# Side-chain preferences of a nanobody modelled against a plant THAP4-like β-barrel protein

The target is a THAP4-like heme-binding β-barrel domain-containing protein from Pentapetalae, and the sequence used may represent only one domain. The site consists mostly of β-strands, with a short helical segment and a loop, and presents both hydrophobic and polar side chains.

Target sequence: MEDVTATASPDIPMHPAIAPISYLLGTWKGQGEGGFPTINSFSYVEHLNFSHSGKPFIAYTQKTWKLNSGEPMHAESGFWRPKPDGSIEVVISQSTGLVEVQSF

The binder is a nanobody of 126 residues, which serves as the first lead.

Starting sequence: EVQLLESGGGLVQAGDSLRLSCAASGRTSGIKAMGWFRQAPGKEREFVAAINLKLGGTYYADSVKGRFTISRDNAKNTVYLQMNSLKPEDTAIYYCAASPLFFGLDRGPEGLYVYWGQGTQVTVSS

Folding the sequences together gives this model.
């Protein structure tokens, strides 16, 4: 069973601004069932990856595909950006063409 | 910002059912996943269930599979936890949680959920 794979040791020093969200770094893997509770339910796989380059933000990607066929489903990428007020801005572009900017 | 409000907790007997609700308000359009965690007295908070709000995928801890069902109201920003065949071991404070980022990982790592409710008590007497 492979639920989470954390990034090994990064060679680049971490920027202090991302320290509070550094628990995100690495690769996250999950499996779920879509279409539940319908008769046409199906299984899918999600991979999330968070990385940094020593700058004050975390790069983020997410990919999803059907388990049995490997057919690609949802995908998105963007950045998690710590702000001076302590909030985190998340800027994301989705494969559907949607763009999101969120703060929390 | 997002606010989460749990309801439906209470005192019941073993074998009974309860339905918890979690209503999300505020900037809810960006929420990608919602889930339930619980914390029993003297124990660490543990994952219970999650739902991917885009794809509809559901995830459950082994201890509740077959007894609990997470679902959502398509017309509202509300998720439910239907808890059947309750056991004294299910006694805990149940927390609703939400994430703007992922689709309900079955490990339930707390760090991936950024919004949390205040919790609702569920007590199951034998």

Numbering is sequential along each chain, without an antibody scheme, and substitutions always refer to the binder. All structures are predicted, and each effect comes from comparing modelled interfaces, not from measurement.

## 1. L101K+L112F

In the binder's CDR3, L101 lies against target F50, Y60 and W80, and L112 against target L24 and W28. Predicted affinity is lower with the pair replaced. The model cannot place the binder reliably, so the new contacts are unknown. Burying a charged lysine among aromatic rings is a plausible cost.

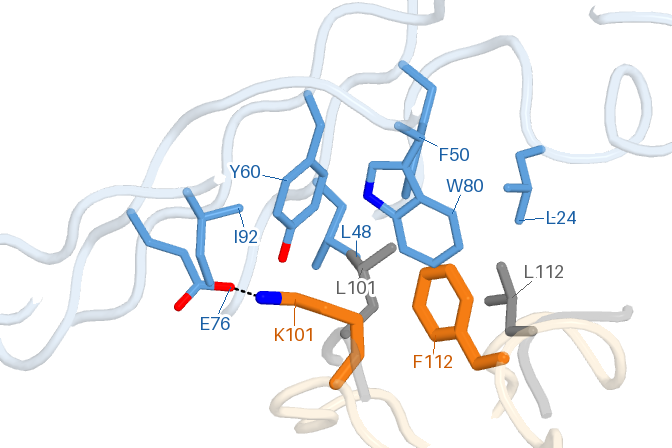
L101K+L112F near target L24, F50, Y60 and W80, with old side chains in gray, new ones in orange and target residues in blue. These views use one predicted model apiece and draw its polar contacts as dashes; only those that persist from model to model count as bonds in the text.

## 2. F103V+L112D

Binder F103, also in CDR3, only grazes target E46, while L112 covers target L24 and W28. The predicted effect is negative, and again no dependable binding mode emerges. Aspartate probably suits that hydrophobic patch poorly, although the smaller valine may contribute.

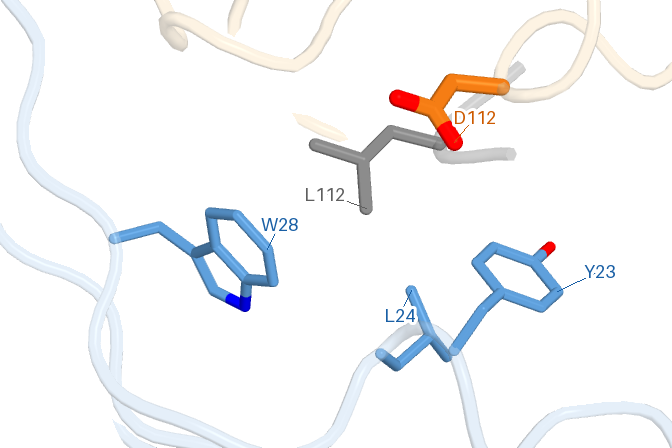
L112D beside target Y23, L24 and W28.

## 3. L55Y+P100I

L55 in CDR2 rests against target Y44 and T64, and P100 in CDR3 against target F104. The result is a large predicted gain, and this design becomes the current lead.

Y55 contacts target Y44 and M73 and forms a backbone hydrogen bond with target G35. I100 reaches target W80, V90 and Q102. Elsewhere, binder R27, N52 and K54 gain hydrogen bonds, while the salt bridge from binder K32 to target E100 is among the contacts lost. Both new side chains offer more surface to bury, which may explain the gain, but their shares cannot be separated.

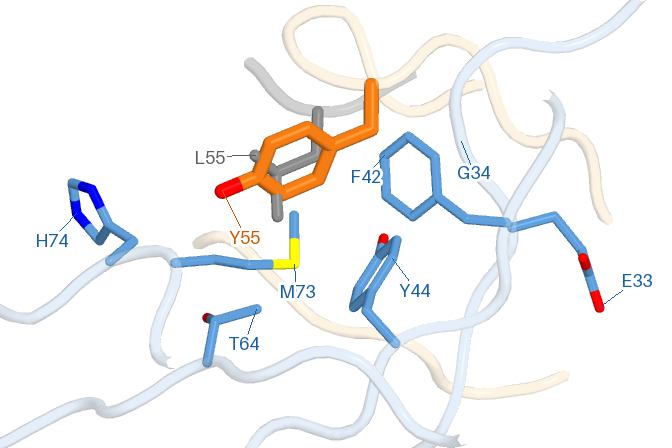
L55Y among target F42, Y44, T64 and M73.

## 4. F102L+D106E+L112F

Within CDR3, F102 contacts target H74, D106 brushes target M1, and L112 now only skims target L24 and L48. The combination is computed to be favorable and is carried forward as the current lead.

L102 keeps the H74 contact and adds both packing and a backbone hydrogen bond with target Q62. F112 spans target L24, W28 and L48, whereas E106 has no persistent partner. A better fit at 102 and fuller hydrophobic coverage at 112 are the likely reasons. Phenylalanine at 112 also appeared in design 1, which casts further suspicion on the lysine there.

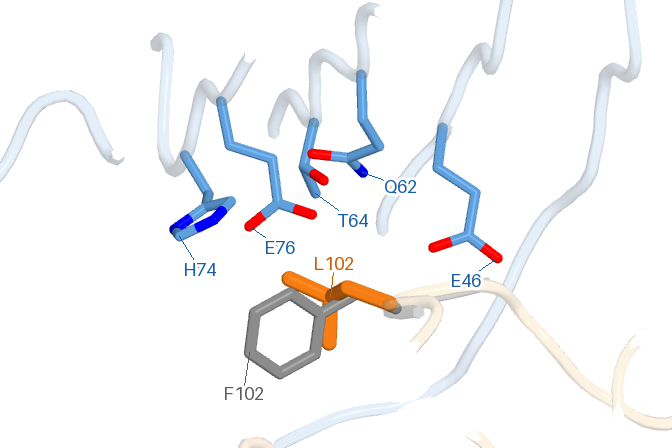
F102L near target Q62, T64 and H74.

## 5. I100G+P109G+V114T

Three CDR3 residues are involved: I100 touches target W80, V90 and Q102, P109 touches target W28, and V114 touches target W80 and F104. Predicted affinity is much lower, and the complex cannot be modelled with confidence. The substitutions remove nonpolar surface from around both tryptophans, and two glycines probably loosen the loop.

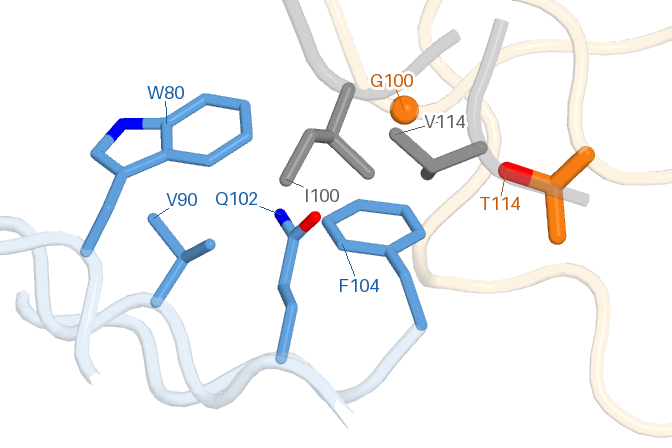
I100G+V114T beside target W80, V90, Q102 and F104.

## 6. G57R+R107V

G57 in CDR2 lies at the edge of target E33, and R107 in CDR3 has no stable contact. This pair gives a predicted loss. R57 forms a salt bridge with target E33 and leans on target F36, while V107 remains unengaged. However, binder N52 loses its hydrogen bond to target Y44, and binder K54 its packing with target H74. The exposed ion pair may be worth less than the CDR2 contacts that disappear.

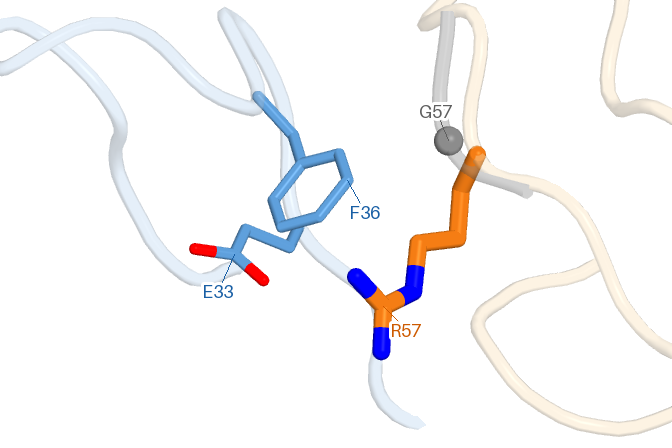
G57R next to target E33 and F36.

## 7. G56H+Y59V

In CDR2, G56 grazes target F36, and Y59 donates a hydrogen bond to the backbone of target E33. Replacing both is computed to be unfavorable. H56 only brushes the target loop, and V59 makes no lasting contact. Binder F103 also loses packing with target W28 and E46. Valine has neither the reach nor the hydroxyl of tyrosine, and histidine appears to offer little in exchange.

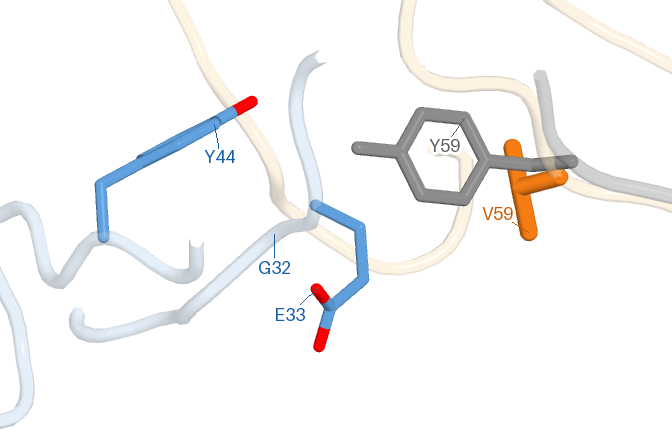
Y59V near target G32, E33 and Y44.

## 8. G30L+K54R

Binder G30 in CDR1 is marginally in contact with target E100 and Q102, and K54 in CDR2 lies along target H74. The predicted effect is negative. L30 nevertheless settles against both target residues, and R54 adds a hydrogen bond to H74. These contacts do not explain the result.

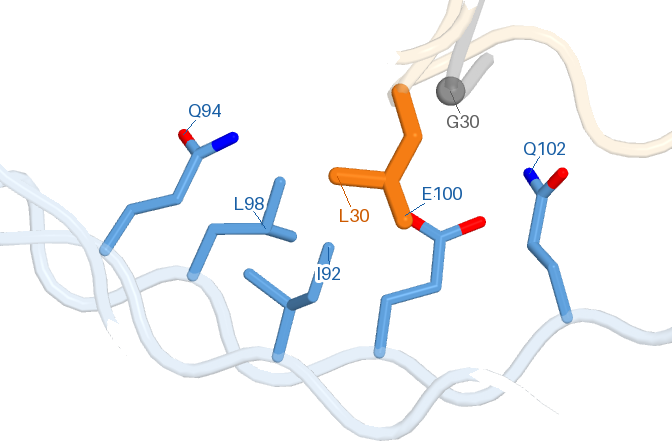
G30L near target L98, E100 and Q102.

## 9. Y55I+G56D+F112V

Y55 contacts target F42, Y44 and M73 and bonds to the backbone of target G35. G56 grazes target F36, and F112 covers target L24, W28 and L48. A large predicted loss follows, and the binder shifts position. I55 retains only Y44 and M73, D56 makes glancing contacts, and V112 meets target W80 instead of its former patch. Shrinking two aromatic residues probably weakens two separate anchors at once.

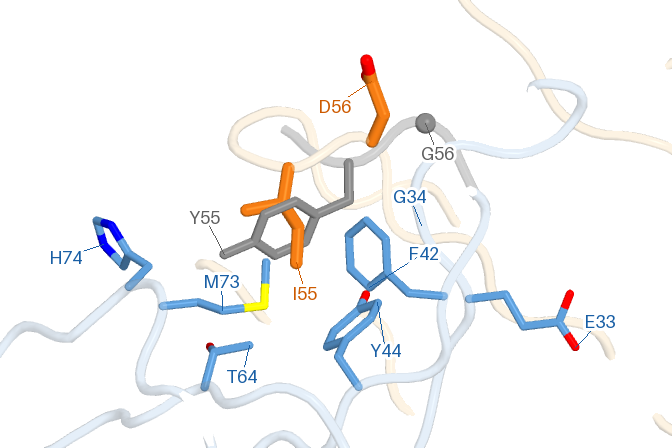
Y55I+G56D among target E33, F42, Y44 and M73.

## 10. S29F+G57S+L102Y

S29 in CDR1 hydrogen-bonds to target E100, G57 skims target E33, and L102 engages target Q62 and H74. Predicted affinity is lower. F29 trades its hydrogen bond for packing with target L98 and E100, and S57 bonds to target E33 and Y44. Y102 keeps only H74, like the earlier phenylalanine, suggesting that an aromatic ring fits this position less well than leucine.

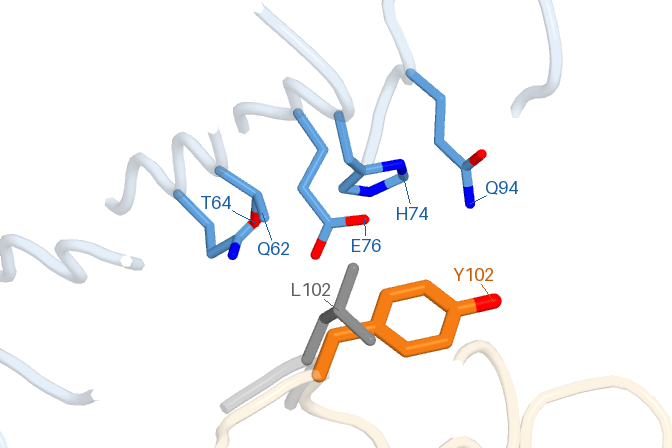
L102Y beside target Q62, H74 and E76.

## 11. Y59H+L101I+Y115N

Y59 bonds to the backbone of target E33, and L101 sits among target L48, F50, Y60 and W80. Y115, at the end of CDR3, rests on target F104 and hydrogen-bonds to target Q102 and the S103 backbone. The change is computed to be strongly unfavorable. H59 has no steady partner, I101 loses F50 and Y60, and N115 only brushes F104. The shorter polar residues apparently cannot reach the tyrosines' partners, and all three losses may contribute.

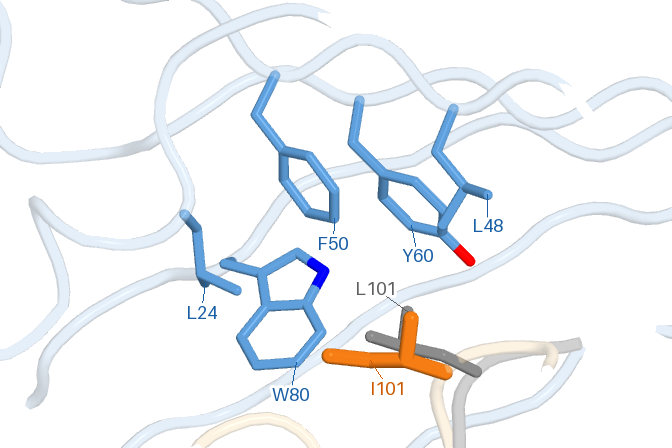
L101I among target L48, F50, Y60 and W80.

## 12. G56A+L102I

G56 lies just within reach of target F36, while L102 contacts target Q62 and H74. These conservative substitutions give a predicted loss. A56 remains peripheral, I102 loses both interactions with Q62, and binder F103 parts from target W28. Branching close to the backbone may disturb this stretch of CDR3, though an effect of alanine cannot be excluded.

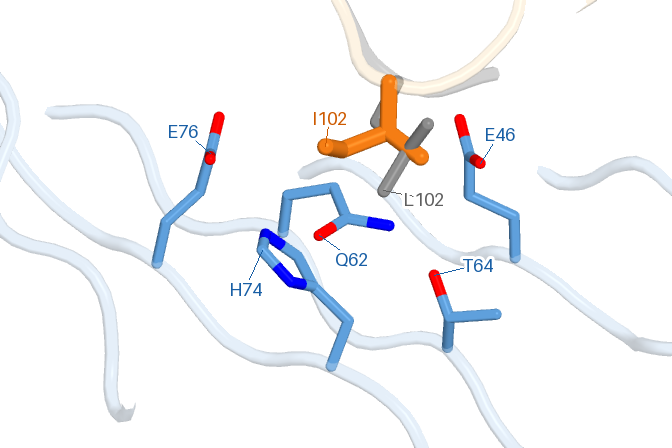
L102I near target E46, Q62 and H74.

## 13. R27I+S29L+L102I

In CDR1, the backbone of R27 bonds to target Q102, and S29 bonds to target E100. L102 again starts against target Q62 and H74. The predicted effect is negative. Both CDR1 hydrogen bonds disappear, and I102 retains its packing but not the backbone bond to Q62. That bond and the contact between binder F103 and target W28 are missing in both I102 designs, consistent with a preference for leucine's shape.

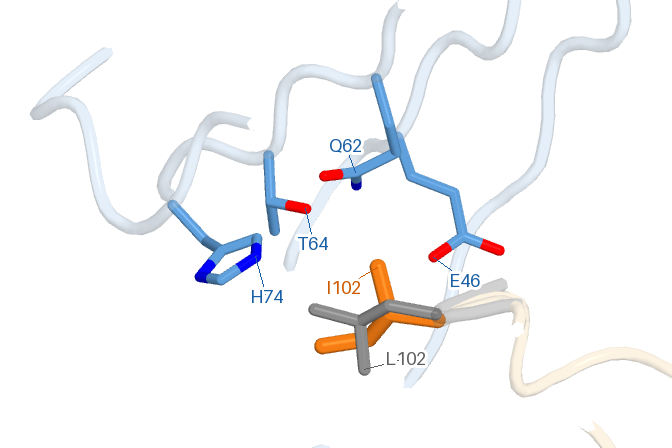
L102I beside target Q62, T64 and H74.

## 14. I100V+F103L+P109D

I100 contacts target W80, V90 and Q102, and P109 contacts target W28. In the current lead, F103 spreads across target W28, K29, G30, E46 and L48. Predicted affinity is lower with the three replaced. V100 no longer reaches V90, L103 keeps only L48 and a backbone bond to E46, and D109 is disengaged. Reduced hydrophobic coverage, particularly of W28, is the probable cause.

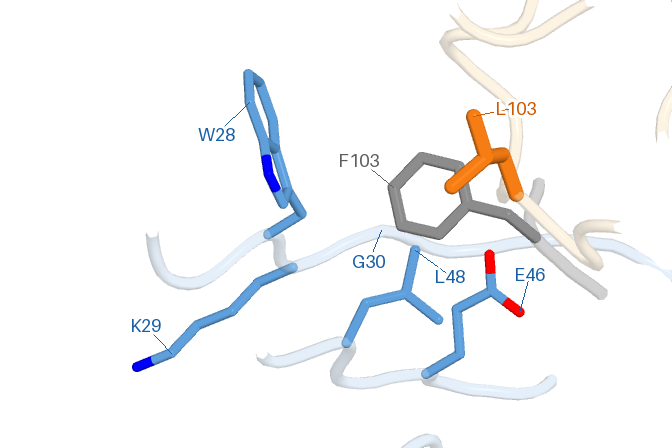
F103L against target W28, K29, G30, E46 and L48.

## 15. G56L+L101I

G56 makes slight contact with target F36, and L101 occupies the pocket of target L48, F50, Y60 and W80. The pair is computed to be unfavorable. L56 finds no stable partner, and I101 loses F50 and Y60, as in design 11. Leucine, which branches farther from the backbone, seems to reach deeper into this pocket than its isomer.

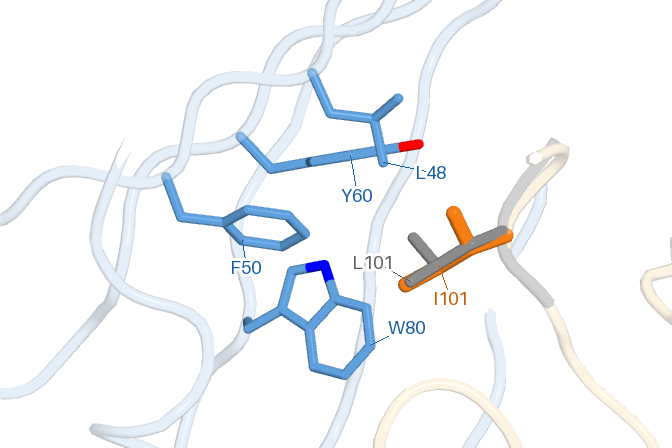
L101I in the pocket of target L48, F50, Y60 and W80.

## 16. Y59G+I100F+G104T

Y59 bonds to the backbone of target E33, I100 touches target W80, V90 and Q102, and the backbone of binder G104 bonds to target E46. The outcome is a predicted loss. T104 adds a hydrogen bond to target Y44, but G59 loses contact, and F100 exchanges W80 and V90 for target F104. The ring may be too bulky for the space that isoleucine fills.

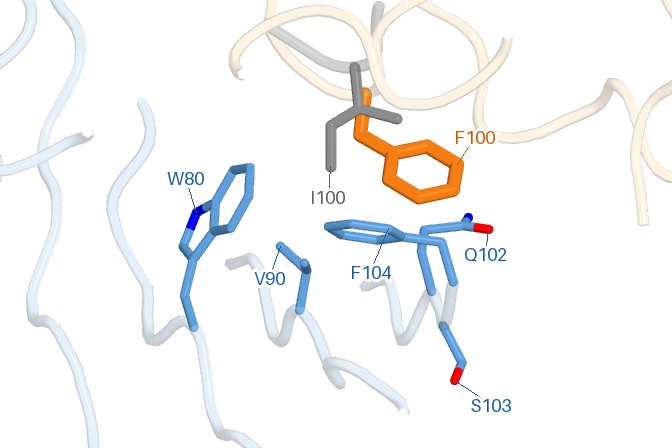
I100F near target W80, V90, Q102 and F104.

## 17. Y55A+L102M+V114I

Y55 lies against target F42, Y44 and M73, L102 against target Q62 and H74, and V114 against target W80 and F104. The predicted effect is strongly negative. A55 preserves the backbone bond to target G35 but loses F42 and M73, and M102 makes only faint contacts. Since I114 keeps both partners, lost packing at 55 and 102 is the likelier explanation.

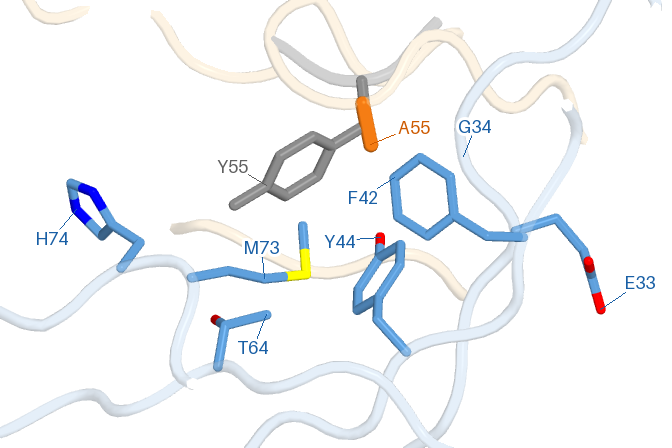
Y55A among target F42, Y44 and M73.

## 18. I100N+Y115T

I100 contacts target W80, V90 and Q102, while Y115 engages target Q102, S103 and F104. Predicted affinity is much lower. N100 hydrogen-bonds to Q102 and touches W80 and F104 but loses V90, and T115 has no persistent contact. One new polar interaction probably cannot repay the loss of the tyrosine and the placement of an amide on a hydrophobic surface.

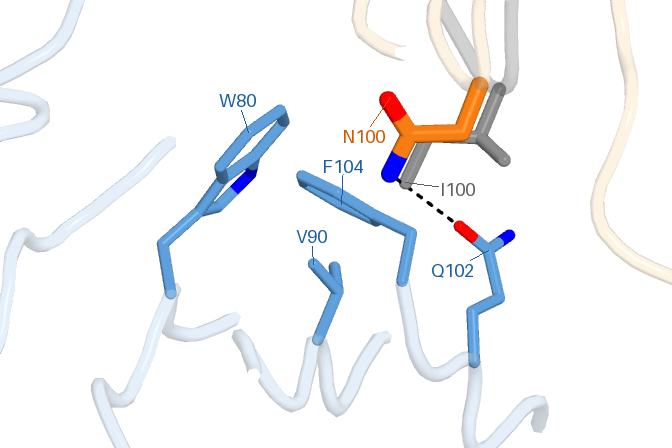
I100N beside target W80, V90, Q102 and F104.

## Requirements of the site

The best design overall is design 4, which carries L55Y+P100I+F102L+D106E+L112F. Its modelled interface is confident, and its predicted affinity is much higher than that of the starting nanobody.

Final sequence: EVQLLESGGGLVQAGDSLRLSCAASGRTSGIKAMGWFRQAPGKEREFVAAINLKYGGTYYADSVKGRFTISRDNAKNTVYLQMNSLKPEDTAIYYCAASILLFGLERGPEGFYVYWGQGTQVTVSS

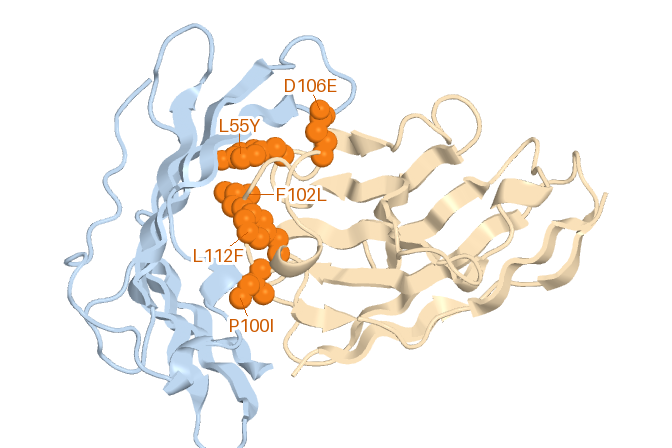
The final complex, with the target in pale blue, the binder in pale orange and side chains that differ from the start as orange spheres.

Because every design combines substitutions, preferences at single positions remain inferences. The predictions favor a hydrophobic CDR3 of closely matched shape: isoleucine at 100 against target W80 and V90, leucine at 101 reaching target F50 and Y60, and leucine at 102 beside target Q62 and H74. Binder F103, P109 and F112 together cover target W28, while binder V114 covers target W80 and F104.

Tyrosines are favored where polar and nonpolar groups meet, at binder 55 against target F42, Y44 and M73, at 59 bonding to the target E33 backbone, and at 115 along target Q102 to F104. Hydrogen bonds from binder R27 and S29 appear to support this core.

The predictions disfavor charged or polar residues at 100, 101 and 112, smaller replacements for the aromatic anchors, and isoleucine in place of the two CDR3 leucines. No design that enlarges binder glycine 30, 56 or 57 gives a predicted gain, and added peripheral salt bridges or hydrogen bonds do not appear to compensate for lost packing.